Substitutions in an antibody Fv designed against tubulin-specific chaperone A

The binder covers a largely helical surface of tubulin-specific chaperone A from Saccharomycetaceae, where aliphatic and aromatic side chains lie among charged ones. All structures and outcomes here are computed, and none is confirmed by experiment.

Target sequence: MAPTQLDIKVKALKRLTKEEGYYQQELKDQEAHVAKLKEDKSVDPYDLKKQEEVLDDTKRLLPTLYEKIREFKEDLEQFLKTYQGTEDVSDARSAITSAQELLDSK

Starting Fv: VH: QVQLVQSGAEVKKPGASVKVSCKAFGYTSTHHTTHWVRQAPGQGLEWVGWIKMRNGNTNYAQKFQGRVTMTRDTSISTAYMELSRLRSDDTAVYYCARNDIFIYAFDIWGQGTMVTVSS VL: DIQMTQSPSSVSASVGDRVTIACRASESIIKELNWYQQRPGKAPQLLIYAASNLQSGVPSRFSGSGSGTDFTLTINSLQPEDFATYYCQQYLNGVYTFGGGTKLEIK

Here is the predicted structure of the unmutated complex.
Amino acid sequence: MAPTQLDIKVKALKRLTKEEGYYQQELKDQEAHVAKLKEDKSVDPYDLKKQEEVLDDTKRLLPTLYEKIREFKEDLEQFLKTYQGTEDVSDARSAITSAQELLDSK
Amino acid sequence: QVQLVQSGAEVKKPGASVKVSCKAFGYTSTHHTTHWVRQAPGQGLEWVGWIKMRNGNTNYAQKFQGRVTMTRDTSISTAYMELSRLRSDDTAVYYCARNDIFIYAFDIWGQGTMVTVSS
Amino acid sequence: DIQMTQSPSSVSASVGDRVTIACRASESIIKELNWYQQRPGKAPQLLIYAASNLQSGVPSRFSGSGSGTDFTLTINSLQPEDFATYYCQQYLNGVYTFGGGTKLEIK
Repeated sequence: MAPTQLDIKVKALKRLTKEEGYYQQELKDQEAHVAKLKEDKSVDPYDLKKQEEVLDDTKRLLPTLYEKIREFKEDLEQFLKTYQGTEDVSDARSAITSAQELLDSK
Repeated sequence: QVQLVQSGAEVKKPGASVKVSCKAFGYTSTHHTTHWVRQAPGQGLEWVGWIKMRNGNTNYAQKFQGRVTMTRDTSISTAYMELSRLRSDDTAVYYCARNDIFIYAFDIWGQGTMVTVSS
Repeated sequence: DIQMTQSPSSVSASVGDRVTIACRASESIIKELNWYQQRPGKAPQLLIYAASNLQSGVPSRFSGSGSGTDFTLTINSLQPEDFATYYCQQYLNGVYTFGGGTKLEIK
């Protein structure tokens, strides 16, 4: 069966929420790595600078990802307001709740 | 300053494999994904797949499942695409492109690699 | 999978004209659509991302609009260098699909 509009919107929001978790873990790992490199006096300064740029890039990504999560959450919320189909919407409401909790914590 | 440089043109016989490289120069975050797109002569753009440079995860278009393998070597900022069991309709220019993780679009493209499959 | 239908397949216009190119998705893709320009013999170049955002360095005569399933690329005051093929691309859910392309010919 072809995916419904409800399925597509729920999957899209869940994917962004999962990506946020991935980048939070990357941020944690990169911060630890940079901290270790700063303690090591034998590290090439260019290598340290390159890793600091990677860390900075990850930090700048997160706000844009949250804006996209908000947009997709609101799109799904709006879809549900006029939804008259027979599909179970509990997965959609769960995805919205999870996204909102994520947005509120940041 | 950021650019992607691809390996040179290839001529292959049907049944062979080809491996195209794509080296990144300038600032490159490992969070970017490298995409491969092909274009047969006179035809449109066809997405082949992507690889995440950080962890090597891939996603291939259904049409290429089982024939394409994408890999990378982060120490030299290089991505690779290998296409096996070549046939004449695989003749195309193969592009690599950087998907910018801030905007989700291909903001940097390689120059293209012509792969010709002929008997 | 999401299908992308691009129209027209080709268009002829004069310098100074306003040209509109359409792209339709088989399912809602929200705003997850990009536009690319490809000049003959060259790699594609990004014009518009997320339906309506102009990429840095792209002339302001280019604009994009739409959401859901229907999207348009508009070129105001067509210039000779705009002779090219234009592609839309959807990227919802990590799968990327290009439209068939629209070839713009300058009279």

Binder residues are marked HC (heavy chain) or LC (light chain), and unmarked residues belong to the target. Numbering is sequential along each chain and follows no antibody scheme. At the start, the heavy chain covers Y23, E26, Q30, D57, T58, R60 and L61 and reaches E19 and K68. The light chain covers I8, K11, A12, K68, E71, F72 and D75. Each variant is made from and compared with the baseline, the best design up to that point.

Under the LC G94D variant, interaction with the target is predicted to be favoured. The CDR-L3 glycine only grazes R15, whereas aspartate forms a salt bridge with it. This pairing appears to outweigh the loss of the bridge between LC K31 and E71, and the variant becomes the baseline.

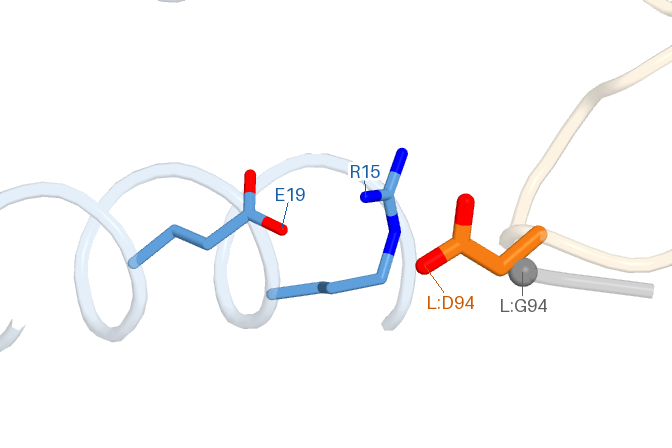
LC G94D beside R15 and E19, with the old residue in gray, the new side chain in orange and target residues in blue. Dashes in these pictures mark polar contacts in a single prediction; the text follows the consensus of the predictions, so the two can differ.

With HC K52F, modelled binding drops. The CDR-H2 lysine has no stable target contact here, and phenylalanine adds packing against Y22. However, the hydrogen bond from HC H31 to T58 disappears, as does packing of HC I101 on L61 and LC E27 on I8, suggesting that the ring unsettles the wider interface. Lysine stays.

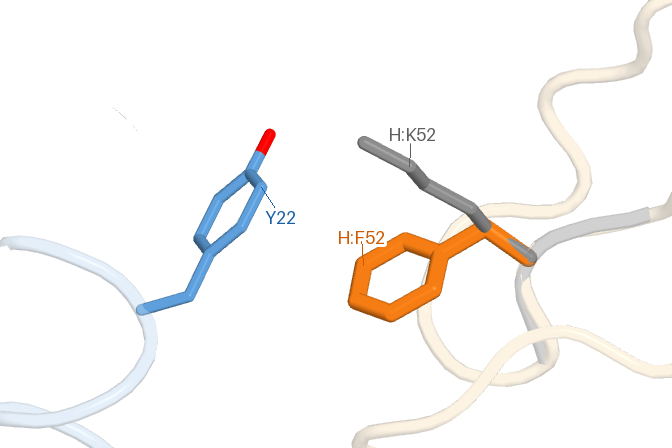
HC K52F beside Y22, with the old binder superposed on the new pose.

Variant HC I101V shows a large gain in predicted affinity and is carried forward. Both residues rest against L61 from CDR-H3, so the contacts do not explain the gain. Valine, one carbon smaller, may simply fit better.

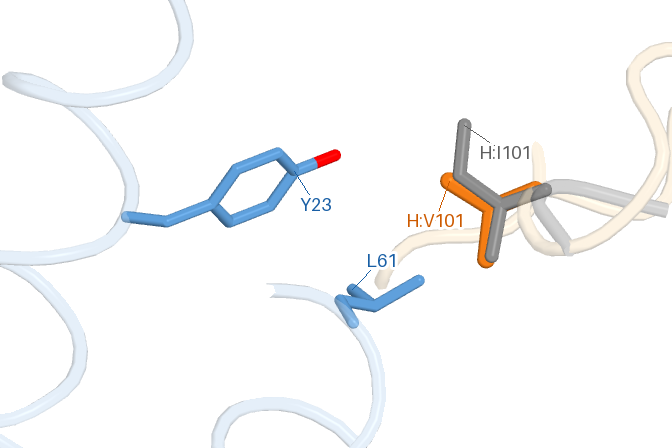
HC I101V with Y23 and L61.

If HC F102Y and LC K31S are introduced together, predicted binding is severely impaired. In the baseline, HC F102 lies against R60 and L61, and LC K31 forms a salt bridge with E71. The variant cannot be placed reliably on the target, so the cost of the added hydroxyl or the lost charge cannot be traced. Neither is kept.

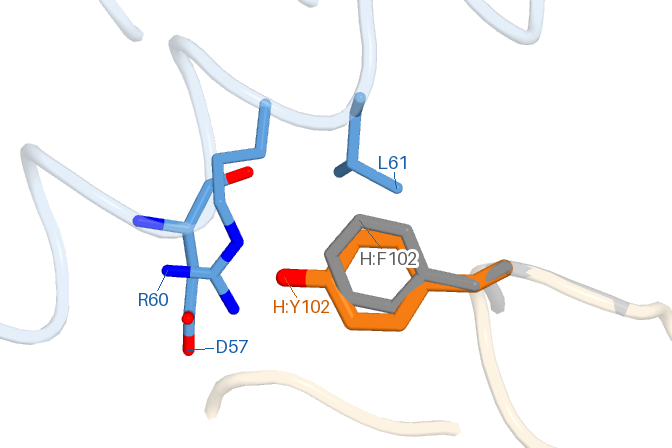
HC F102Y with D57, R60 and L61, the variant superposed on the earlier design's pose.

Introducing LC N93D increases computed affinity. The CDR-L3 asparagine hydrogen-bonds to the backbone of I8 and A12 and packs against K11 and A12. Aspartate gives these up and only brushes R15, but the backbone of LC L92 gains a hydrogen bond to that arginine. Extra negative charge may help settle the loop there. This becomes the baseline.

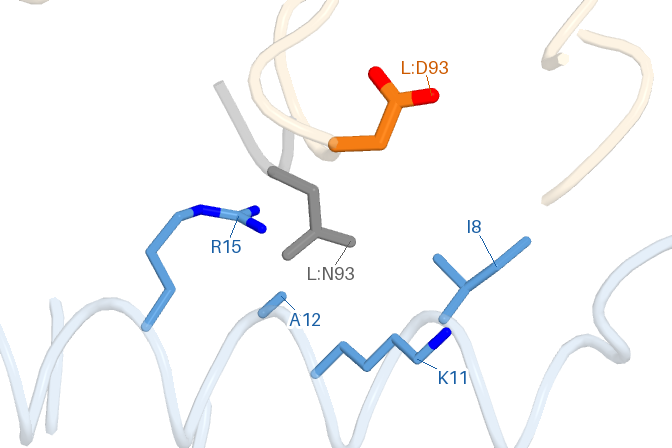
LC N93D with I8, K11, A12 and R15.

HC T34M leaves predicted binding essentially unchanged. Neither residue at this CDR-H1 position makes lasting contact with the target. Nearby HC H31 adds packing against E26 and T58 without evident benefit, and threonine is retained.

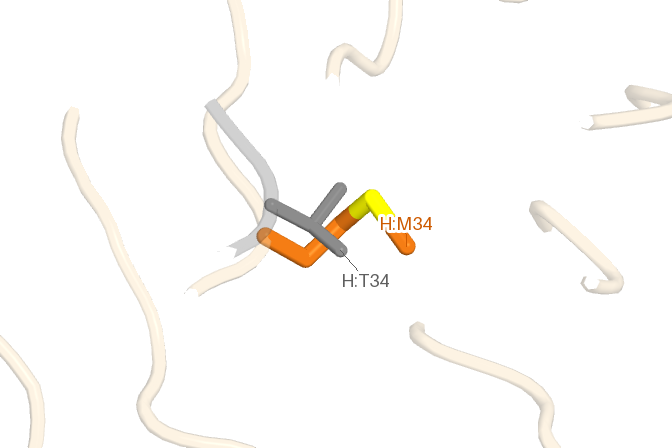
HC T34M, with no target residue close enough to draw.

Under HC R54G, the modelled interaction is strongly disfavoured. The CDR-H2 arginine lies against E26 and forms a salt bridge with it. Glycine offers neither reach nor charge, which probably accounts for the loss. The baseline stands.

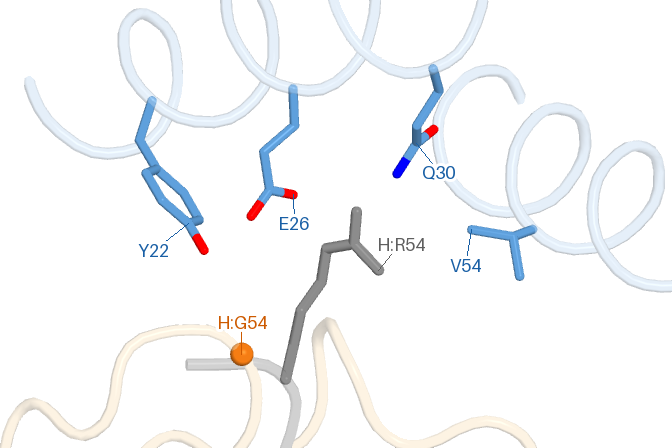
HC R54G with Y22, E26, Q30 and V54.

With LC E32Q, predicted binding falls. The CDR-L1 glutamate forms a salt bridge with K68 and touches F72, although it sits near the like-charged E71. Glutamine keeps the F72 contact and hydrogen-bonds to K68 and E71, while the backbone of LC S28 loses its hydrogen bond to Q5. The charge pair seems worth more than relief from repulsion, and glutamate stays.

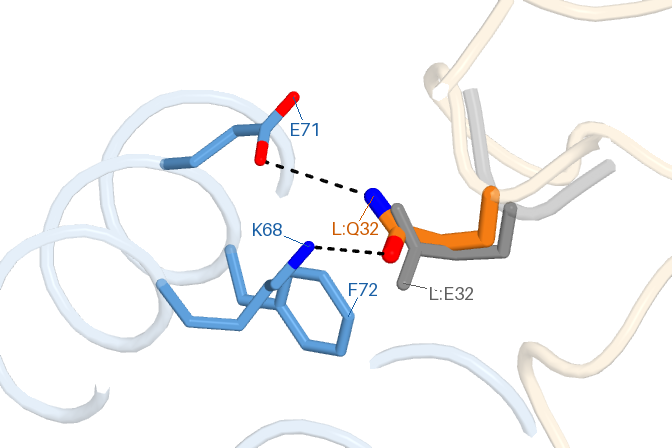
LC E32Q with K68, E71 and F72.

Variant HC V101L shows a loss in computed affinity and is set aside. Leucine still meets L61, but HC H31 trades Y23 and L61 for V54, and HC K52 loses the hydrogen bond it now makes to Y23. As with isoleucine, a side chain larger than valine appears to fit less well.

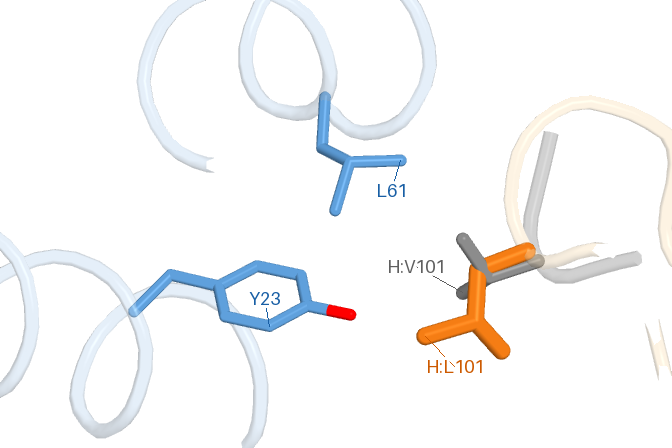
HC V101L with Y23 and L61.

If HC F102L is introduced, binding is expected to be impaired. Leucine keeps the L61 contact but not that with R60, and the bond from HC K52 to Y23 is lost. New contacts from HC H31 to T58 and HC N55 to Y22 do not compensate. The broader phenyl ring probably spans this patch better and is retained.

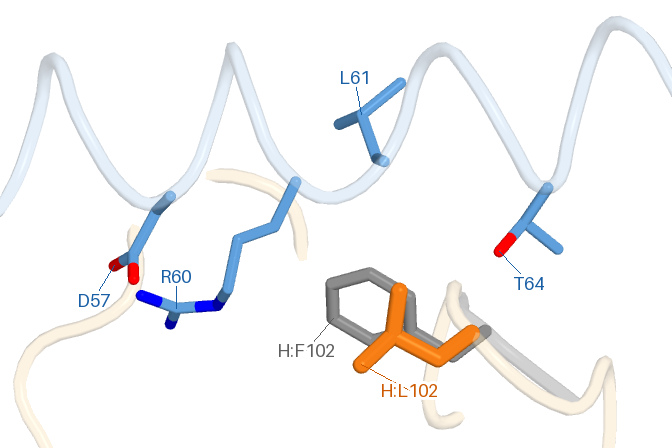
HC F102L with D57, R60, L61 and T64.

Introducing LC E32D with LC Y91F greatly decreases predicted affinity. The shorter acid still pairs with K68 and touches F72. LC Y91 only skims K68, and phenylalanine likewise skims K68 and R15. Q5 loses its bond to the LC S28 backbone but gains packing from LC E27. These modest shifts do not explain so large a loss or assign it to either substitution. Both are dropped.

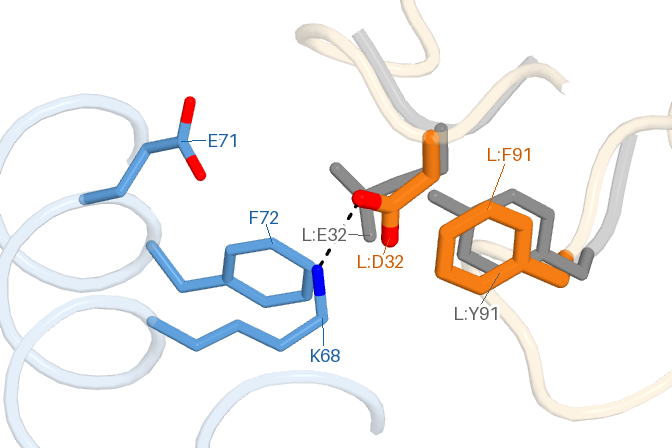
LC E32D and LC Y91F with K68, E71 and F72.

HC F102G weakens modelled binding and is not kept. Packing against R60 and L61 gives way to a backbone hydrogen bond to T64. HC Y104 gains contact with T64 and LC Y91 with K68, but HC K52, LC E27 and LC S28 lose contacts with Y23, I8 and Q5, respectively. Again, the ring seems hard to replace.

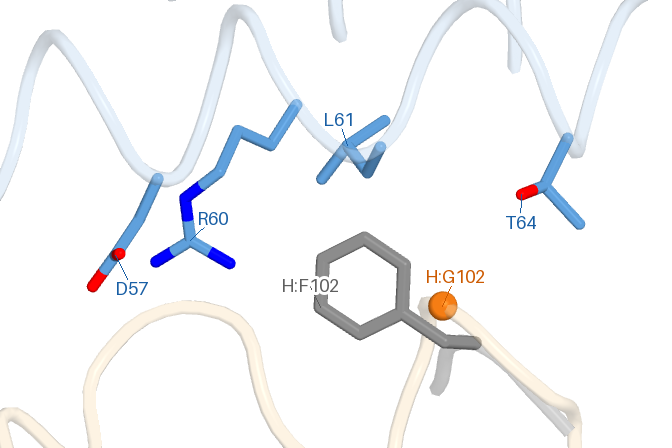
HC F102G with D57, R60, L61 and T64.

Under the combination of HC H31F and LC S28L, the predicted interaction is strongly disfavoured. In CDR-H1, phenylalanine extends the histidine's packing on Y23 and L61 to E26 and T58 but cannot keep its hydrogen bond to T58. Leucine preserves the backbone bond to Q5 and adds packing there. Elsewhere, HC F102 gains D57, while HC K52 loses its bond to Y23 and LC I30 its contact with E71. Added bulk may be a poor exchange for polar contacts, though neither substitution is isolated. The baseline stands.

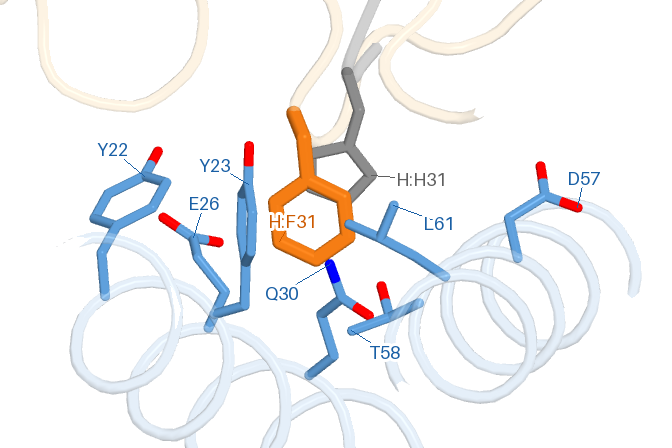
HC H31F with target residues including Y23, E26, T58 and L61.

With LC S28R and LC D94G, computed binding drops sharply. Arginine lies against Q5 without the serine's backbone hydrogen bond, glycine gives up most of the aspartate's contact with R15, and LC L92 leaves A12. The first variant suggests that removing the aspartate contributes, but the arginine's share is unknown. Neither is kept.

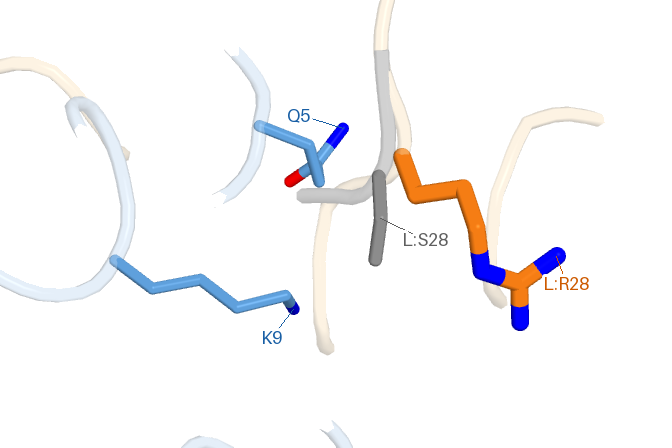
LC S28R with Q5 and K9.

Variant LC I30W shows a large loss in predicted affinity. The CDR-L1 isoleucine nestles against E71, F72 and D75, whereas the tryptophan variant yields no dependable binding geometry. The indole is plausibly too large for this site, and isoleucine stays.

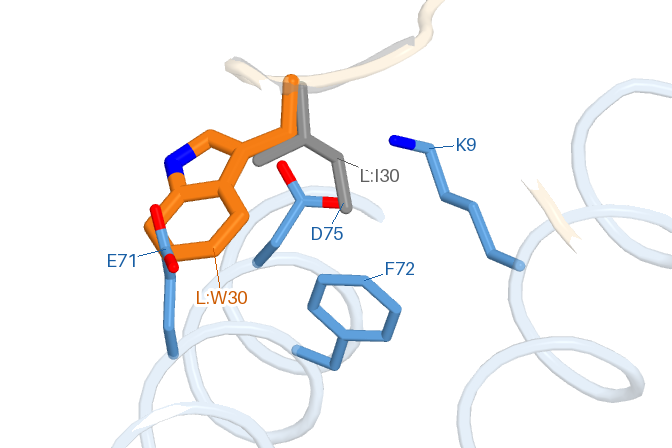
LC I30W with K9, E71, F72 and D75, the variant superposed on the earlier design's pose.

If HC Y27S and HC H32D are introduced, binding is expected to improve. Neither CDR-H1 position holds a target contact before or after, but HC T30 now packs against D57 and hydrogen-bonds to it through both backbone and side chain. The pair may reshape the loop, although their separate roles are unresolved. Both enter the baseline.

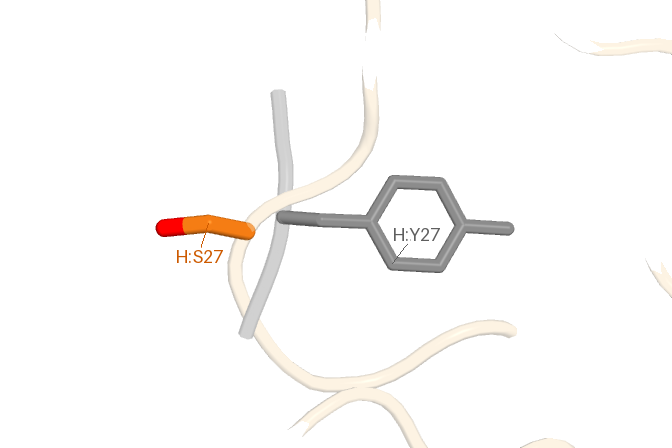
HC Y27S, with no target residue close enough to draw.

Introducing HC D100N with LC L92Y leaves computed affinity about the same. Neither residue at HC position 100 engages the target steadily. Tyrosine retains the leucine's packing on A12 and F72 and its backbone bond to R15. It also reaches I8, but LC I2 loses that contact, perhaps an even exchange. The pair is not adopted.

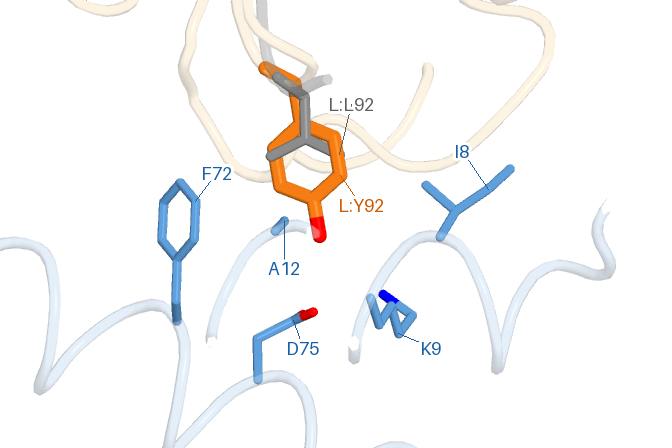
LC L92Y with I8, K9, A12, F72 and D75.

HC K52S together with LC L92Y greatly weakens predicted binding. Tyrosine makes the same contacts as before, but serine loses the lysine's packing on Y22 and hydrogen bond to Y23, and HC T30 releases D57. Because the preceding variant tolerates tyrosine, HC K52S is the likelier cause, though it is not tested alone. The baseline stands.

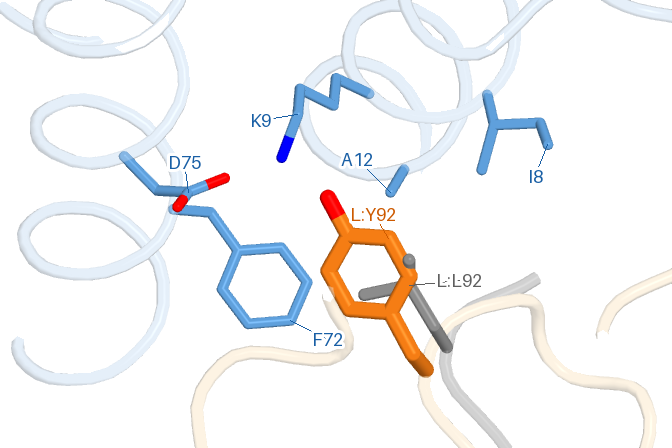
LC L92Y in this variant, with I8, K9, A12, F72 and D75.

The best design overall carries HC Y27S, HC H32D, HC I101V, LC N93D and LC G94D. Its interface is modelled with confidence, and it is predicted to bind far better than the starting Fv.

Final Fv: VH: QVQLVQSGAEVKKPGASVKVSCKAFGSTSTHDTTHWVRQAPGQGLEWVGWIKMRNGNTNYAQKFQGRVTMTRDTSISTAYMELSRLRSDDTAVYYCARNDVFIYAFDIWGQGTMVTVSS VL: DIQMTQSPSSVSASVGDRVTIACRASESIIKELNWYQQRPGKAPQLLIYAASNLQSGVPSRFSGSGSGTDFTLTINSLQPEDFATYYCQQYLDDVYTFGGGTKLEIK

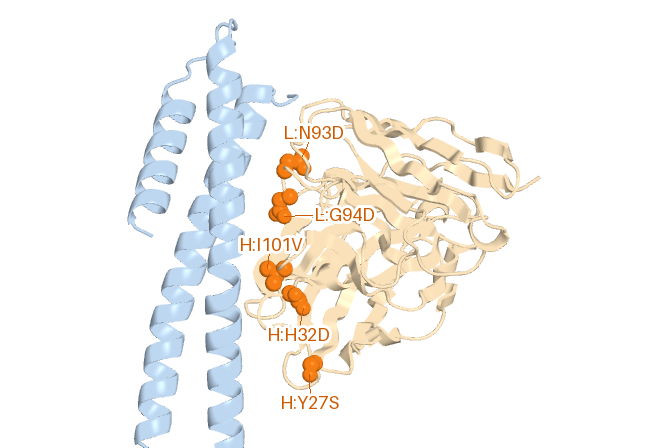
The whole final complex, with the target in pale blue, the binder in pale orange and side chains that differ from the start as orange spheres.

Against this target, the predictions favour closely fitted hydrophobic side chains flanked by complementary charges. Around L61, they prefer a compact valine at HC 101 and a phenyl ring at HC 102 that also covers R60. Around F72, they favour isoleucine at LC 30 and accept leucine, or apparently tyrosine, at LC 92. The preferred polar partners are arginine at HC 54 for E26, lysine at HC 52 for Y22 and Y23, glutamate at LC 32 for K68, and aspartates at LC 93 and LC 94 near R15. Paired substitutions give less direct support for keeping LC K31 opposite E71 and HC H31 at T58, and for combining HC S27 with HC D32 in a loop that brings HC T30 onto D57. The predictions disfavour extra bulk at LC 30 or HC 101, smaller residues at HC 102, and trading charged or hydrogen-bonding partners for nonpolar contact.